Student: The target is NTP pyrophosphohydrolase MazG-like domain-containing protein: MEVKYVQEKLKEMYFKKDSERGVYATFTWLVEEIGELAEALLSNNKDSIEEELADVIAWAFSIANLANIDVEEALRKKYKL

The starting antibody Fv, numbered sequentially along each chain, is: VH: QVQLVQSGAEVKKPGSSVKVSCKASGGTFSNLLISWVRQAPGQGLEWMGWILPINGKTNYAQKFQGRVIITADESSNTAYMELNSLKSEDTAVYYCAKPRLLILGGVFFPLGPRFEIWGQGTMVTVSS VL: DIVLTQTPLSLPVSLGDQASISCRSSQSLDEGPGITPLHWYLQKPGQSPKLLIYKRYRRFSGVPDRFSGSGSGTDFTLKISRVEAEDLGVYFCSQGVEDYPITFGAGTKLELK

Computed backbone of the complex, before any changes:
Amino acid sequence: MEVKYVQEKLKEMYFKKDSERGVYATFTWLVEEIGELAEALLSNNKDSIEEELADVIAWAFSIANLANIDVEEALRKKYKL
Amino acid sequence: QVQLVQSGAEVKKPGSSVKVSCKASGGTFSNLLISWVRQAPGQGLEWMGWILPINGKTNYAQKFQGRVIITADESSNTAYMELNSLKSEDTAVYYCAKPRLLILGGVFFPLGPRFEIWGQGTMVTVSS
Amino acid sequence: DIVLTQTPLSLPVSLGDQASISCRSSQSLDEGPGITPLHWYLQKPGQSPKLLIYKRYRRFSGVPDRFSGSGSGTDFTLKISRVEAEDLGVYFCSQGVEDYPITFGAGTKLELK
Repeated sequence: MEVKYVQEKLKEMYFKKDSERGVYATFTWLVEEIGELAEALLSNNKDSIEEELADVIAWAFSIANLANIDVEEALRKKYKL
Repeated sequence: QVQLVQSGAEVKKPGSSVKVSCKASGGTFSNLLISWVRQAPGQGLEWMGWILPINGKTNYAQKFQGRVIITADESSNTAYMELNSLKSEDTAVYYCAKPRLLILGGVFFPLGPRFEIWGQGTMVTVSS
Repeated sequence: DIVLTQTPLSLPVSLGDQASISCRSSQSLDEGPGITPLHWYLQKPGQSPKLLIYKRYRRFSGVPDRFSGSGSGTDFTLKISRVEAEDLGVYFCSQGVEDYPITFGAGTKLELK
């Protein structure tokens, strides 16, 4: 599964709602999901860790979509991939 | 851990007012979003409004706009809900409760409010 | 306002039964990945409500794993795999969608047959 494909699918699903709430509210949801991931790690529940980690990554893509950033290109540029 | 303790039961006549208190302990009172929810006997739950004590900002349900006043006193760590022009339909248990709140850069985010902590409830009976 | 419709209003059970409670909303509650602000509470007789499940499926601290939440969009379900005596009471769903007033379902009374 390609990073560009994931980013495009999440944009189709959530970009309208994320645009309506704005970048700061969208970022706040990311912080909330990081908190959920922290709780999952403390409980050592692998299924919960998987779910919350996927949600954290999805919210990071929401930020990228609001900022019009191609995540695959950003990663390639920063880490010389 | 935050605890919410409410004032005792009250009996009121129609047309009067009631002021229920909610004292918080454990945590920073000014950062607790204090909410009020009521429940008529044998009925469901009804959100009334909330206050953020640090800036005094309130939000009221439309049904109660104009009749409810929610206030906070930081010196006593106490929030108050005053309901005016009481009717028999206002007979209910009144709860204070707090949702999870995230504060970033001085901005407050209730984040899909869910009430994690509830006071014990205050019965208000309105009868002639 | 977002209307939450619970079914059934009364659910008679025997101890050890599975129980299933439905909550239907008048509009989608999806706010984003992992963010569906549909919550479940239990109110035991003479007590304040207690949070059980938040954001559709997440169990609140101390809630036994026999409780589970599921659903999407407008249709949500609370399940209890084996009902215990301490589970009896009234179950409420609630929503906390951004820019809408908080609302509750009318409740489902879980009671012995």

Tutor: Every structure and binding outcome here is computed rather than measured.

Student: The first round makes heavy L104F + light I35T. Heavy L104 rests against target F27 and T28, and light I35 against target W29, E33 and W59. Would you keep the variant or drop it?

Tutor: Keep it; predicted binding improves, so it becomes the baseline. Heavy F104 meets target Y24 and F27, while light T35 retains both tryptophans but leaves target E33. Aromatic packing may help, as may a smaller, polar residue near that acid, but neither change can claim the credit alone.

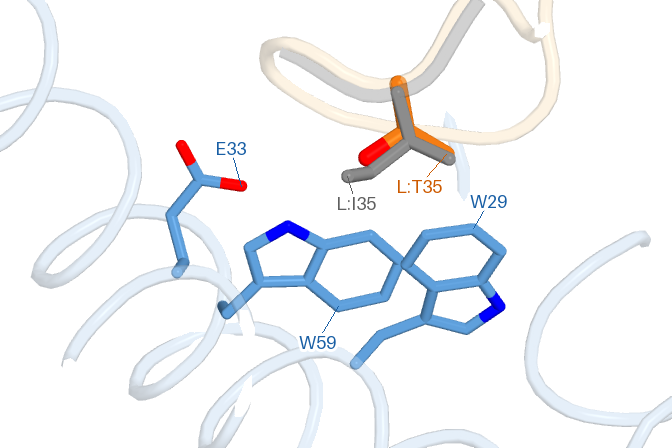
Light I35T with target W29, E33 and W59, showing the old side chain in gray, the new one in orange and target residues in blue. Each close-up shows one of several predicted models, with close polar atoms joined by dashes; the text goes by what most predictions agree on, which may be fewer bonds.

Student: Light P37 has no steady target contact. Is light P37L likely to gain or lose affinity?

Tutor: It is predicted to gain, and joins the baseline. Light L37 reaches target W29, probably burying more of its ring. Elsewhere, light E31 gains a salt bridge to target R21, though light Y57 loses a hydrogen bond to target D55.

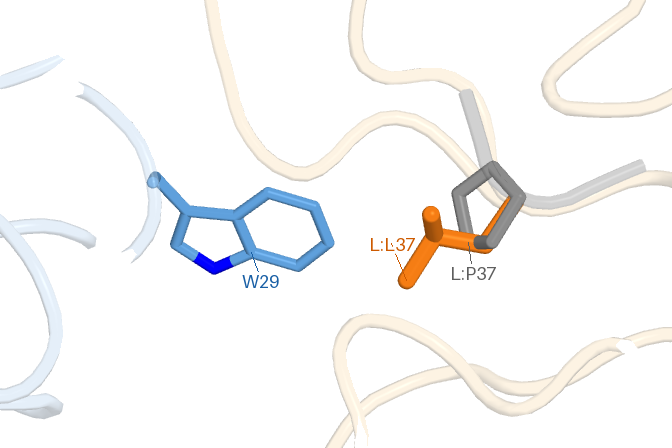
Light P37L with target W29.

Student: Heavy L111 touches target T28, W29 and E32. Light P33 sits against target Y14, A58 and W59, with a backbone hydrogen bond to the last. Is heavy L111Q + light P33W predicted to be the better binder?

Tutor: No, predicted worse. Light W33 adds contacts with target L10, M13, D55 and S62, but heavy Q111 retains only target E32. Losing leucine's nonpolar packing may outweigh the additions, or the bulky tryptophan may shift the fit.

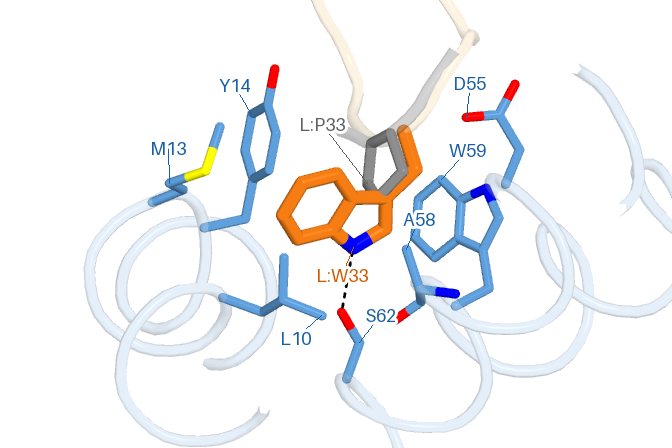
Light P33W with target L10, M13, Y14, D55, A58, W59 and S62.

Student: Light G34 grazes target E33 and D55, and light T35 lies against target W29 and W59. Does light G34W + light T35V strengthen the hold?

Tutor: No, predicted binding gets far weaker. No reliable bound structure emerges, so the new contacts are unknown. This light-chain loop, CDR-L1, may need glycine's small size or flexibility.

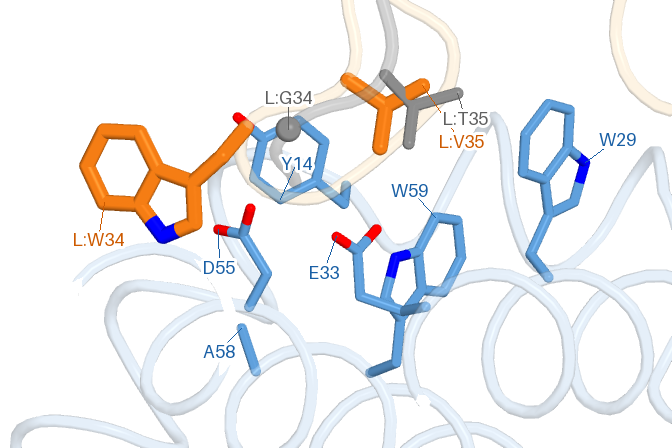
Light G34W + light T35V with target Y14, W29, E33, D55, A58 and W59.

Student: In CDR-H3, heavy R100 forms a salt bridge with target E32, while heavy V107 makes no lasting contact. Heavy R100H + heavy V107G: good idea or bad?

Tutor: Good idea; computed affinity rises, and both changes enter the baseline. Heavy H100 packs against target E32 and hydrogen-bonds to it, while heavy G107 still has no partner. Heavy F104 trades target Y24 for V31, and heavy R114 and light Y54 gain bonds to target E36. Histidine may fit more snugly, or glycine may let the loop settle.

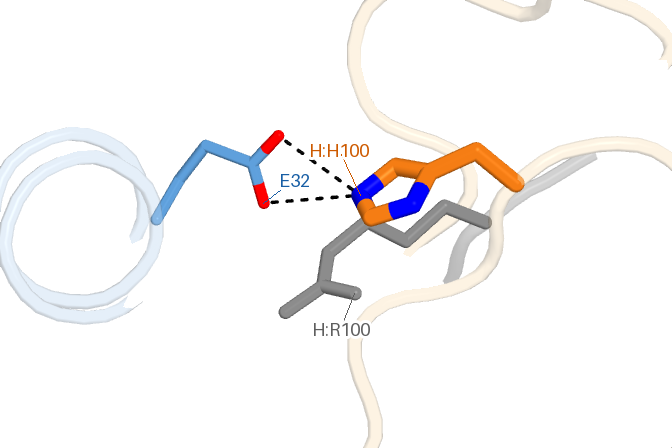
Heavy R100H with target E32.

Student: Heavy G112 just brushes target W29, and light P33 nestles against target Y14, A58 and W59. What is the expected effect of heavy G112R + light P33H?

Tutor: It is expected to diminish binding greatly. The antibody cannot be placed with confidence, so there are no contacts to interpret. Replacing glycine and proline could disturb the shapes of both loops.

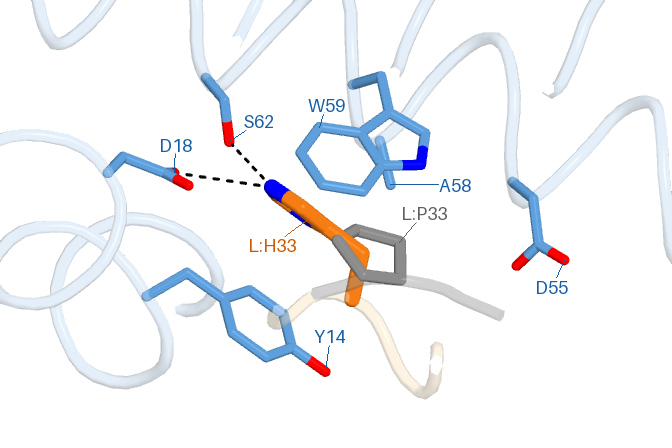
Light P33H with target Y14, D18, D55, A58, W59 and S62.

Student: Light E31 holds target R21 through a salt bridge and a backbone hydrogen bond. Would you keep light E31D or drop it?

Tutor: Drop it; predicted binding suffers badly. Light D31 keeps both links and even adds a bridge to target K17, so local contacts don't explain the loss. Perhaps the shorter side chain pulls the antibody out of position, since heavy H100 loses target E32 and heavy F104 loses target V31.

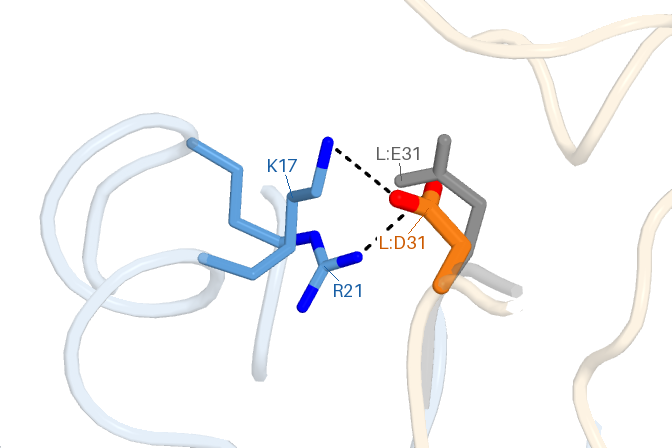
Light E31D with target K17 and R21.

Student: Light E31 pairs with target R21, while light G34 skims target E33 and D55. Assess whether light E31M + light G34R gains or loses affinity.

Tutor: It is predicted to lose a great deal. Light R34 forms bridges to target E51 and D55, but light M31 keeps only the backbone bond to target R21, and light P33 loses its bond to target W59. The new charge pairs apparently cannot offset a lost bridge and a possibly distorted loop.

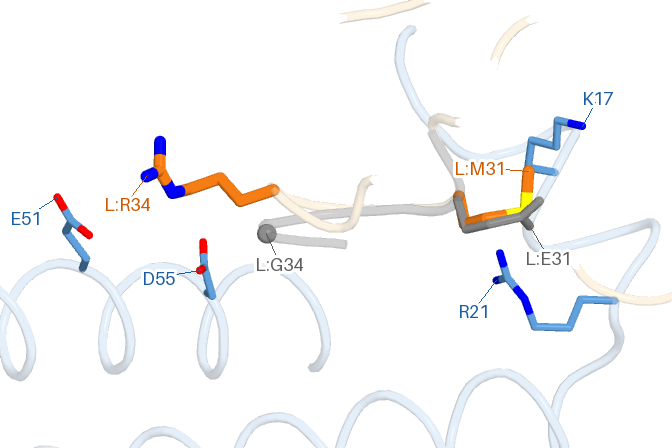
Light E31M + light G34R with target K17, R21, E51 and D55.

Student: Heavy L111 covers target T28, W29 and E32, and light R58 forms salt bridges with target E33, E36, E52 and D55. Is heavy L111I + light R58K predicted to bind better?

Tutor: No, predicted worse. Heavy I111 lets go of target E32, and light K58 of target D55. Both changes are conservative, but arginine's broad charged tip probably spans more acids, and isoleucine's branching may fit less well.

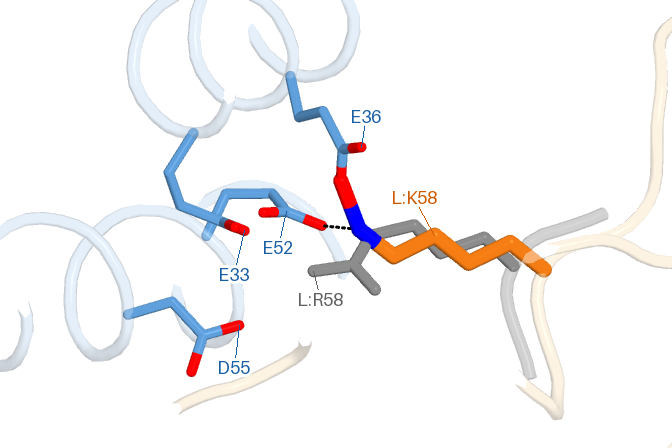
Light R58K with target E33, E36, E52 and D55.

Student: Heavy F109 leans on target T28. Light Y54, in the framework, packs against target E36 and hydrogen-bonds to it. Does heavy F109N + light Y54L strengthen binding?

Tutor: No, modelled binding gets much weaker. Heavy N109 has no stable contact, and light L54, lacking a hydroxyl, scarcely reaches target E36. Losing either aromatic side chain could be responsible.

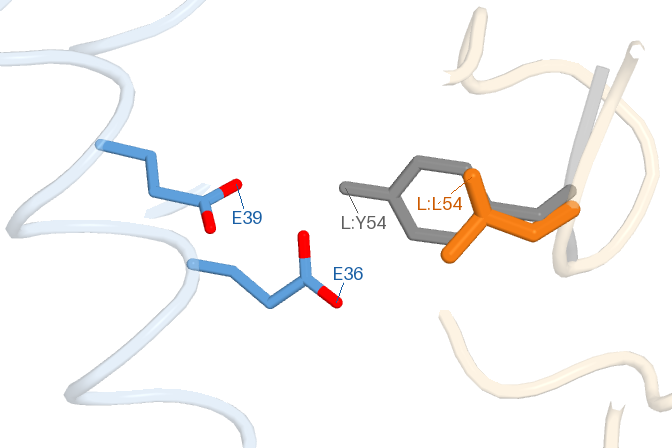
Light Y54L with target E36 and E39.

Student: Heavy F104 lies against target F27 and V31. Is heavy F104W a good idea or a bad one?

Tutor: A bad one; predicted binding drops. Heavy W104 instead touches target Y24 and hydrogen-bonds to target T28, while heavy H100 loses target E32. The larger ring probably cannot fit the original nonpolar patch.

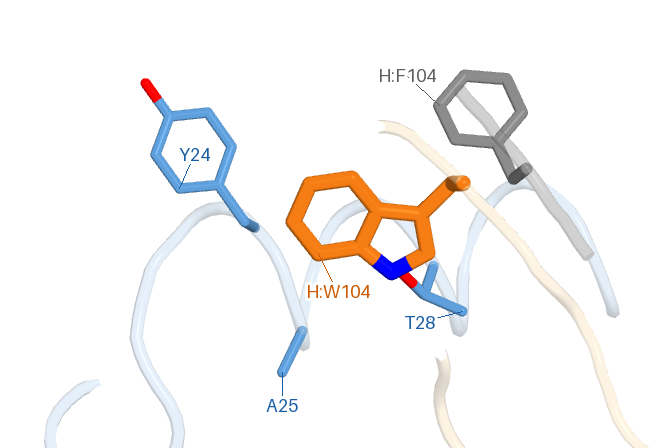
Heavy F104W with target Y24, A25 and T28, the old binder laid onto the new pose.

Student: Heavy R114 forms salt bridges with target E32 and E36, and light T35 touches target W29 and W59. What should I expect from heavy R114Q + light T35V?

Tutor: Expect sharply diminished binding. Light V35 keeps both tryptophans, whereas heavy Q114 has no steady partner. The missing positive charge is the likelier cause, though the changes are not tested separately.

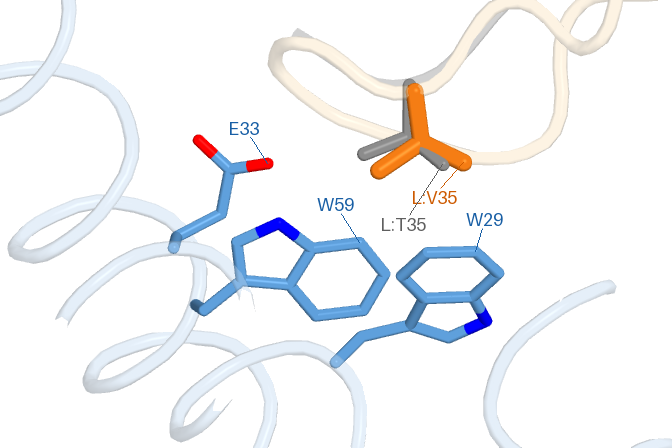
Light T35V with target W29, E33 and W59.

Student: Heavy F104L restores the starting leucine where phenylalanine touches target F27 and V31. Keep it or drop it?

Tutor: Either way; predicted binding hardly shifts, and the baseline retains heavy F104. Leucine reaches the same two residues, so an aromatic ring seems unnecessary. That hints that light I35T mattered more in the first round, although the surroundings have since changed.

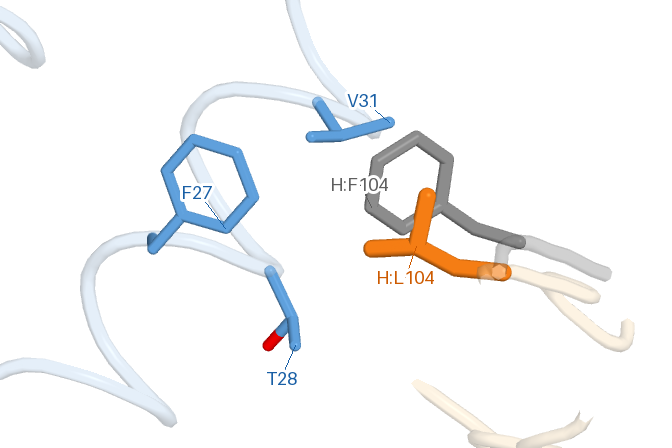
Heavy F104L with target F27, T28 and V31.

Student: Light K55, in CDR-L2, forms salt bridges with target E32 and E36. Is light K55N likely to gain or lose affinity?

Tutor: A large loss is predicted. Light N55 makes neither bridge and only grazes target W29, while heavy R114 also loses its bridge to target E36. This single change suggests that the acidic patch needs a long, positive side chain here.

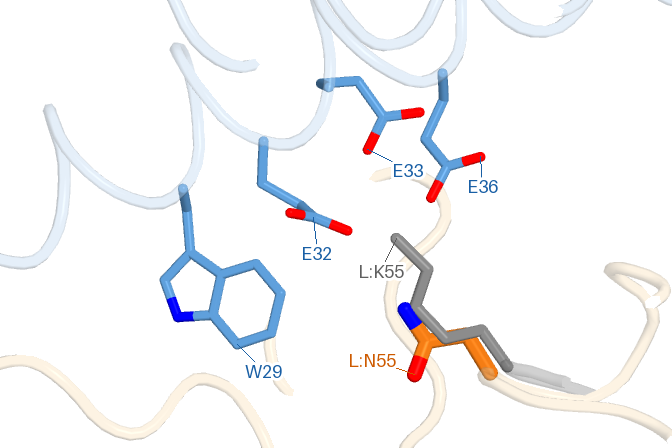
Light K55N with target W29, E32, E33 and E36.

Student: Heavy L102 contacts target V31, and light T35 contacts target W29 and W59. Is heavy L102A + light T35R the better binder?

Tutor: No, predicted far worse. Light R35 keeps the tryptophans and adds a bridge to target E32, but heavy A102 falls out of contact and heavy H100 loses that same acid. Alanine may leave a gap, or arginine may displace the histidine.

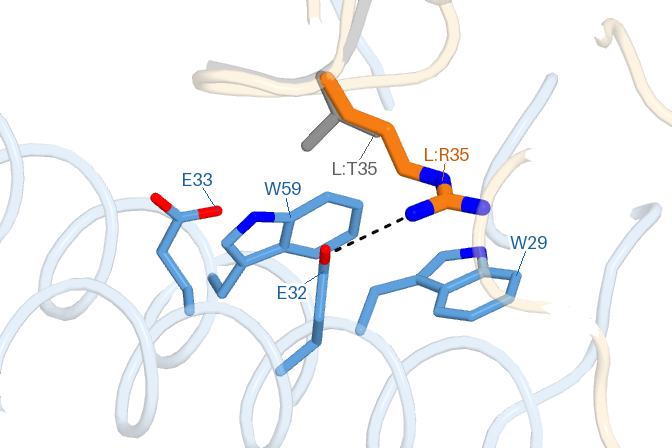
Light T35R with target W29, E32, E33 and W59.

Student: Light P33 fits against target Y14, A58 and W59, while light G34 lightly touches target E33 and D55. Does light P33L + light G34S tighten the hold?

Tutor: No, computed binding is far weaker, with no trustworthy arrangement to inspect. Proline restricts the backbone and glycine permits unusual angles, so together they may shape a turn that the replacements disrupt.

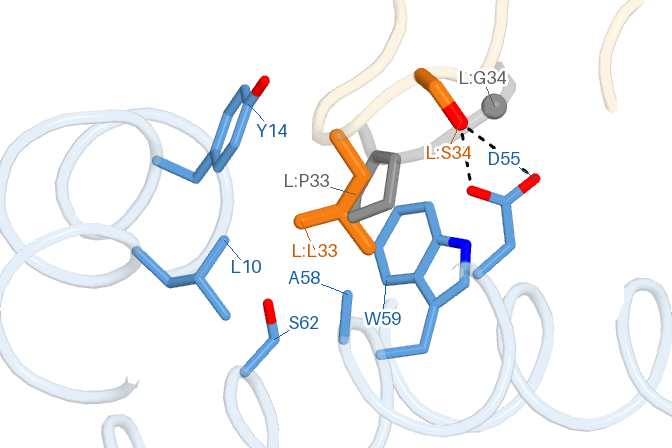
Light P33L + light G34S with target L10, Y14, D55, A58, W59 and S62.

Student: Light L37 rests on target W29. Light L37P, back to the starting residue: good idea or bad?

Tutor: Bad idea; predicted binding drops steeply. Light P37 no longer holds the tryptophan, heavy H100 loses target E32, and heavy F104 loses target V31. This agrees with the second round and suggests that leucine steadies the wider interface.

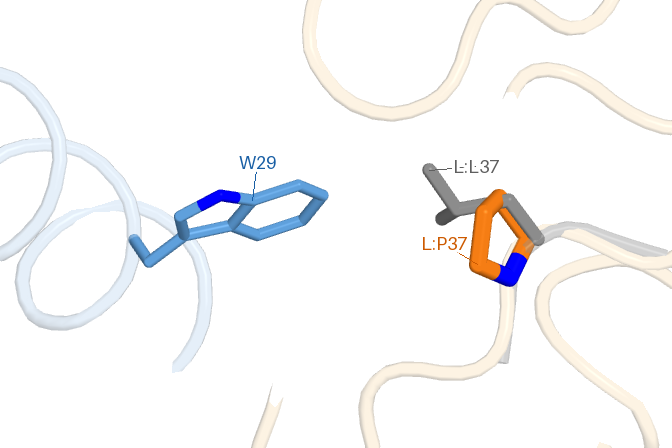
Light L37P with target W29.

Student: Heavy L111 meets target T28, W29 and E32, and light T35 meets target W29 and W59. What is the expected effect of heavy L111T + light T35K?

Tutor: It is expected to weaken binding greatly. Light K35 adds bridges to target E32 and E33, but heavy T111 keeps only target W29, and heavy H100 loses target E32. Reduced packing is a plausible cause, as with the other replacements of heavy L111, though each comes with a second change.

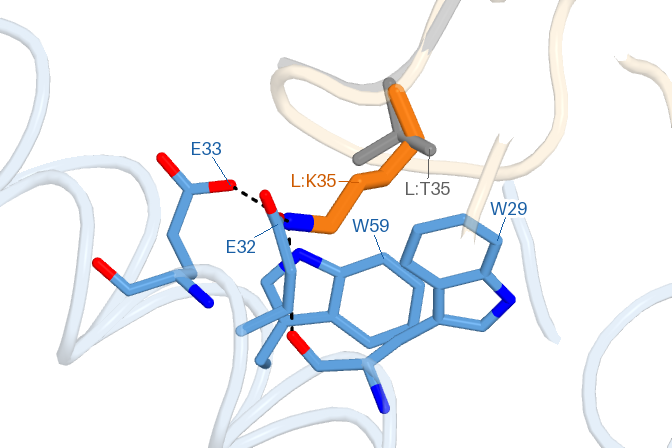
Light T35K with target W29, E32, E33 and W59.

Student: Which design comes out best overall?

Tutor: The baseline from the fifth round, carrying heavy R100H + heavy L104F + heavy V107G + light I35T + light P37L. It is predicted to bind far better than the start, with a confidently modelled interface: VH: QVQLVQSGAEVKKPGSSVKVSCKASGGTFSNLLISWVRQAPGQGLEWMGWILPINGKTNYAQKFQGRVIITADESSNTAYMELNSLKSEDTAVYYCAKPHLLIFGGGFFPLGPRFEIWGQGTMVTVSS VL: DIVLTQTPLSLPVSLGDQASISCRSSQSLDEGPGTTLLHWYLQKPGQSPKLLIYKRYRRFSGVPDRFSGSGSGTDFTLKISRVEAEDLGVYFCSQGVEDYPITFGAGTKLELK

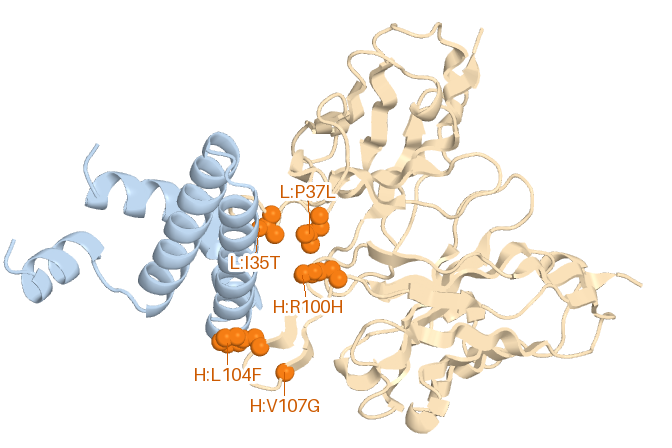
The whole final complex, with the target pale blue, the binder pale orange and side chains that differ from the start as orange spheres.

Student: What does this target want from a binder?

Tutor: The predictions favor well-placed positive charges against its acidic helices: heavy R114 and light K55 at target E32 and E36, and light R58 across target E33, E36, E52 and D55. Heavy H100, light Y54 and light Y57 add hydrogen bonds to these acids. Opposite target R21, light position 31 does better with glutamate than with the shorter aspartate.

They also favor nonpolar side chains of matching size: light L37 and heavy L111 on target W29, heavy L102 on target V31, heavy F109 on target T28, and phenylalanine or leucine at heavy 104 on target F27 and V31. Near target W59, they prefer the compact run of light P33, G34 and T35, although that evidence comes from paired changes.

They argue against enlarging that run, putting tryptophan at heavy 104, trimming the packing leucines or neutralizing the established charges. Variants that gain a salt bridge while losing existing contacts often have weaker predicted binding, so judge each change across the whole interface.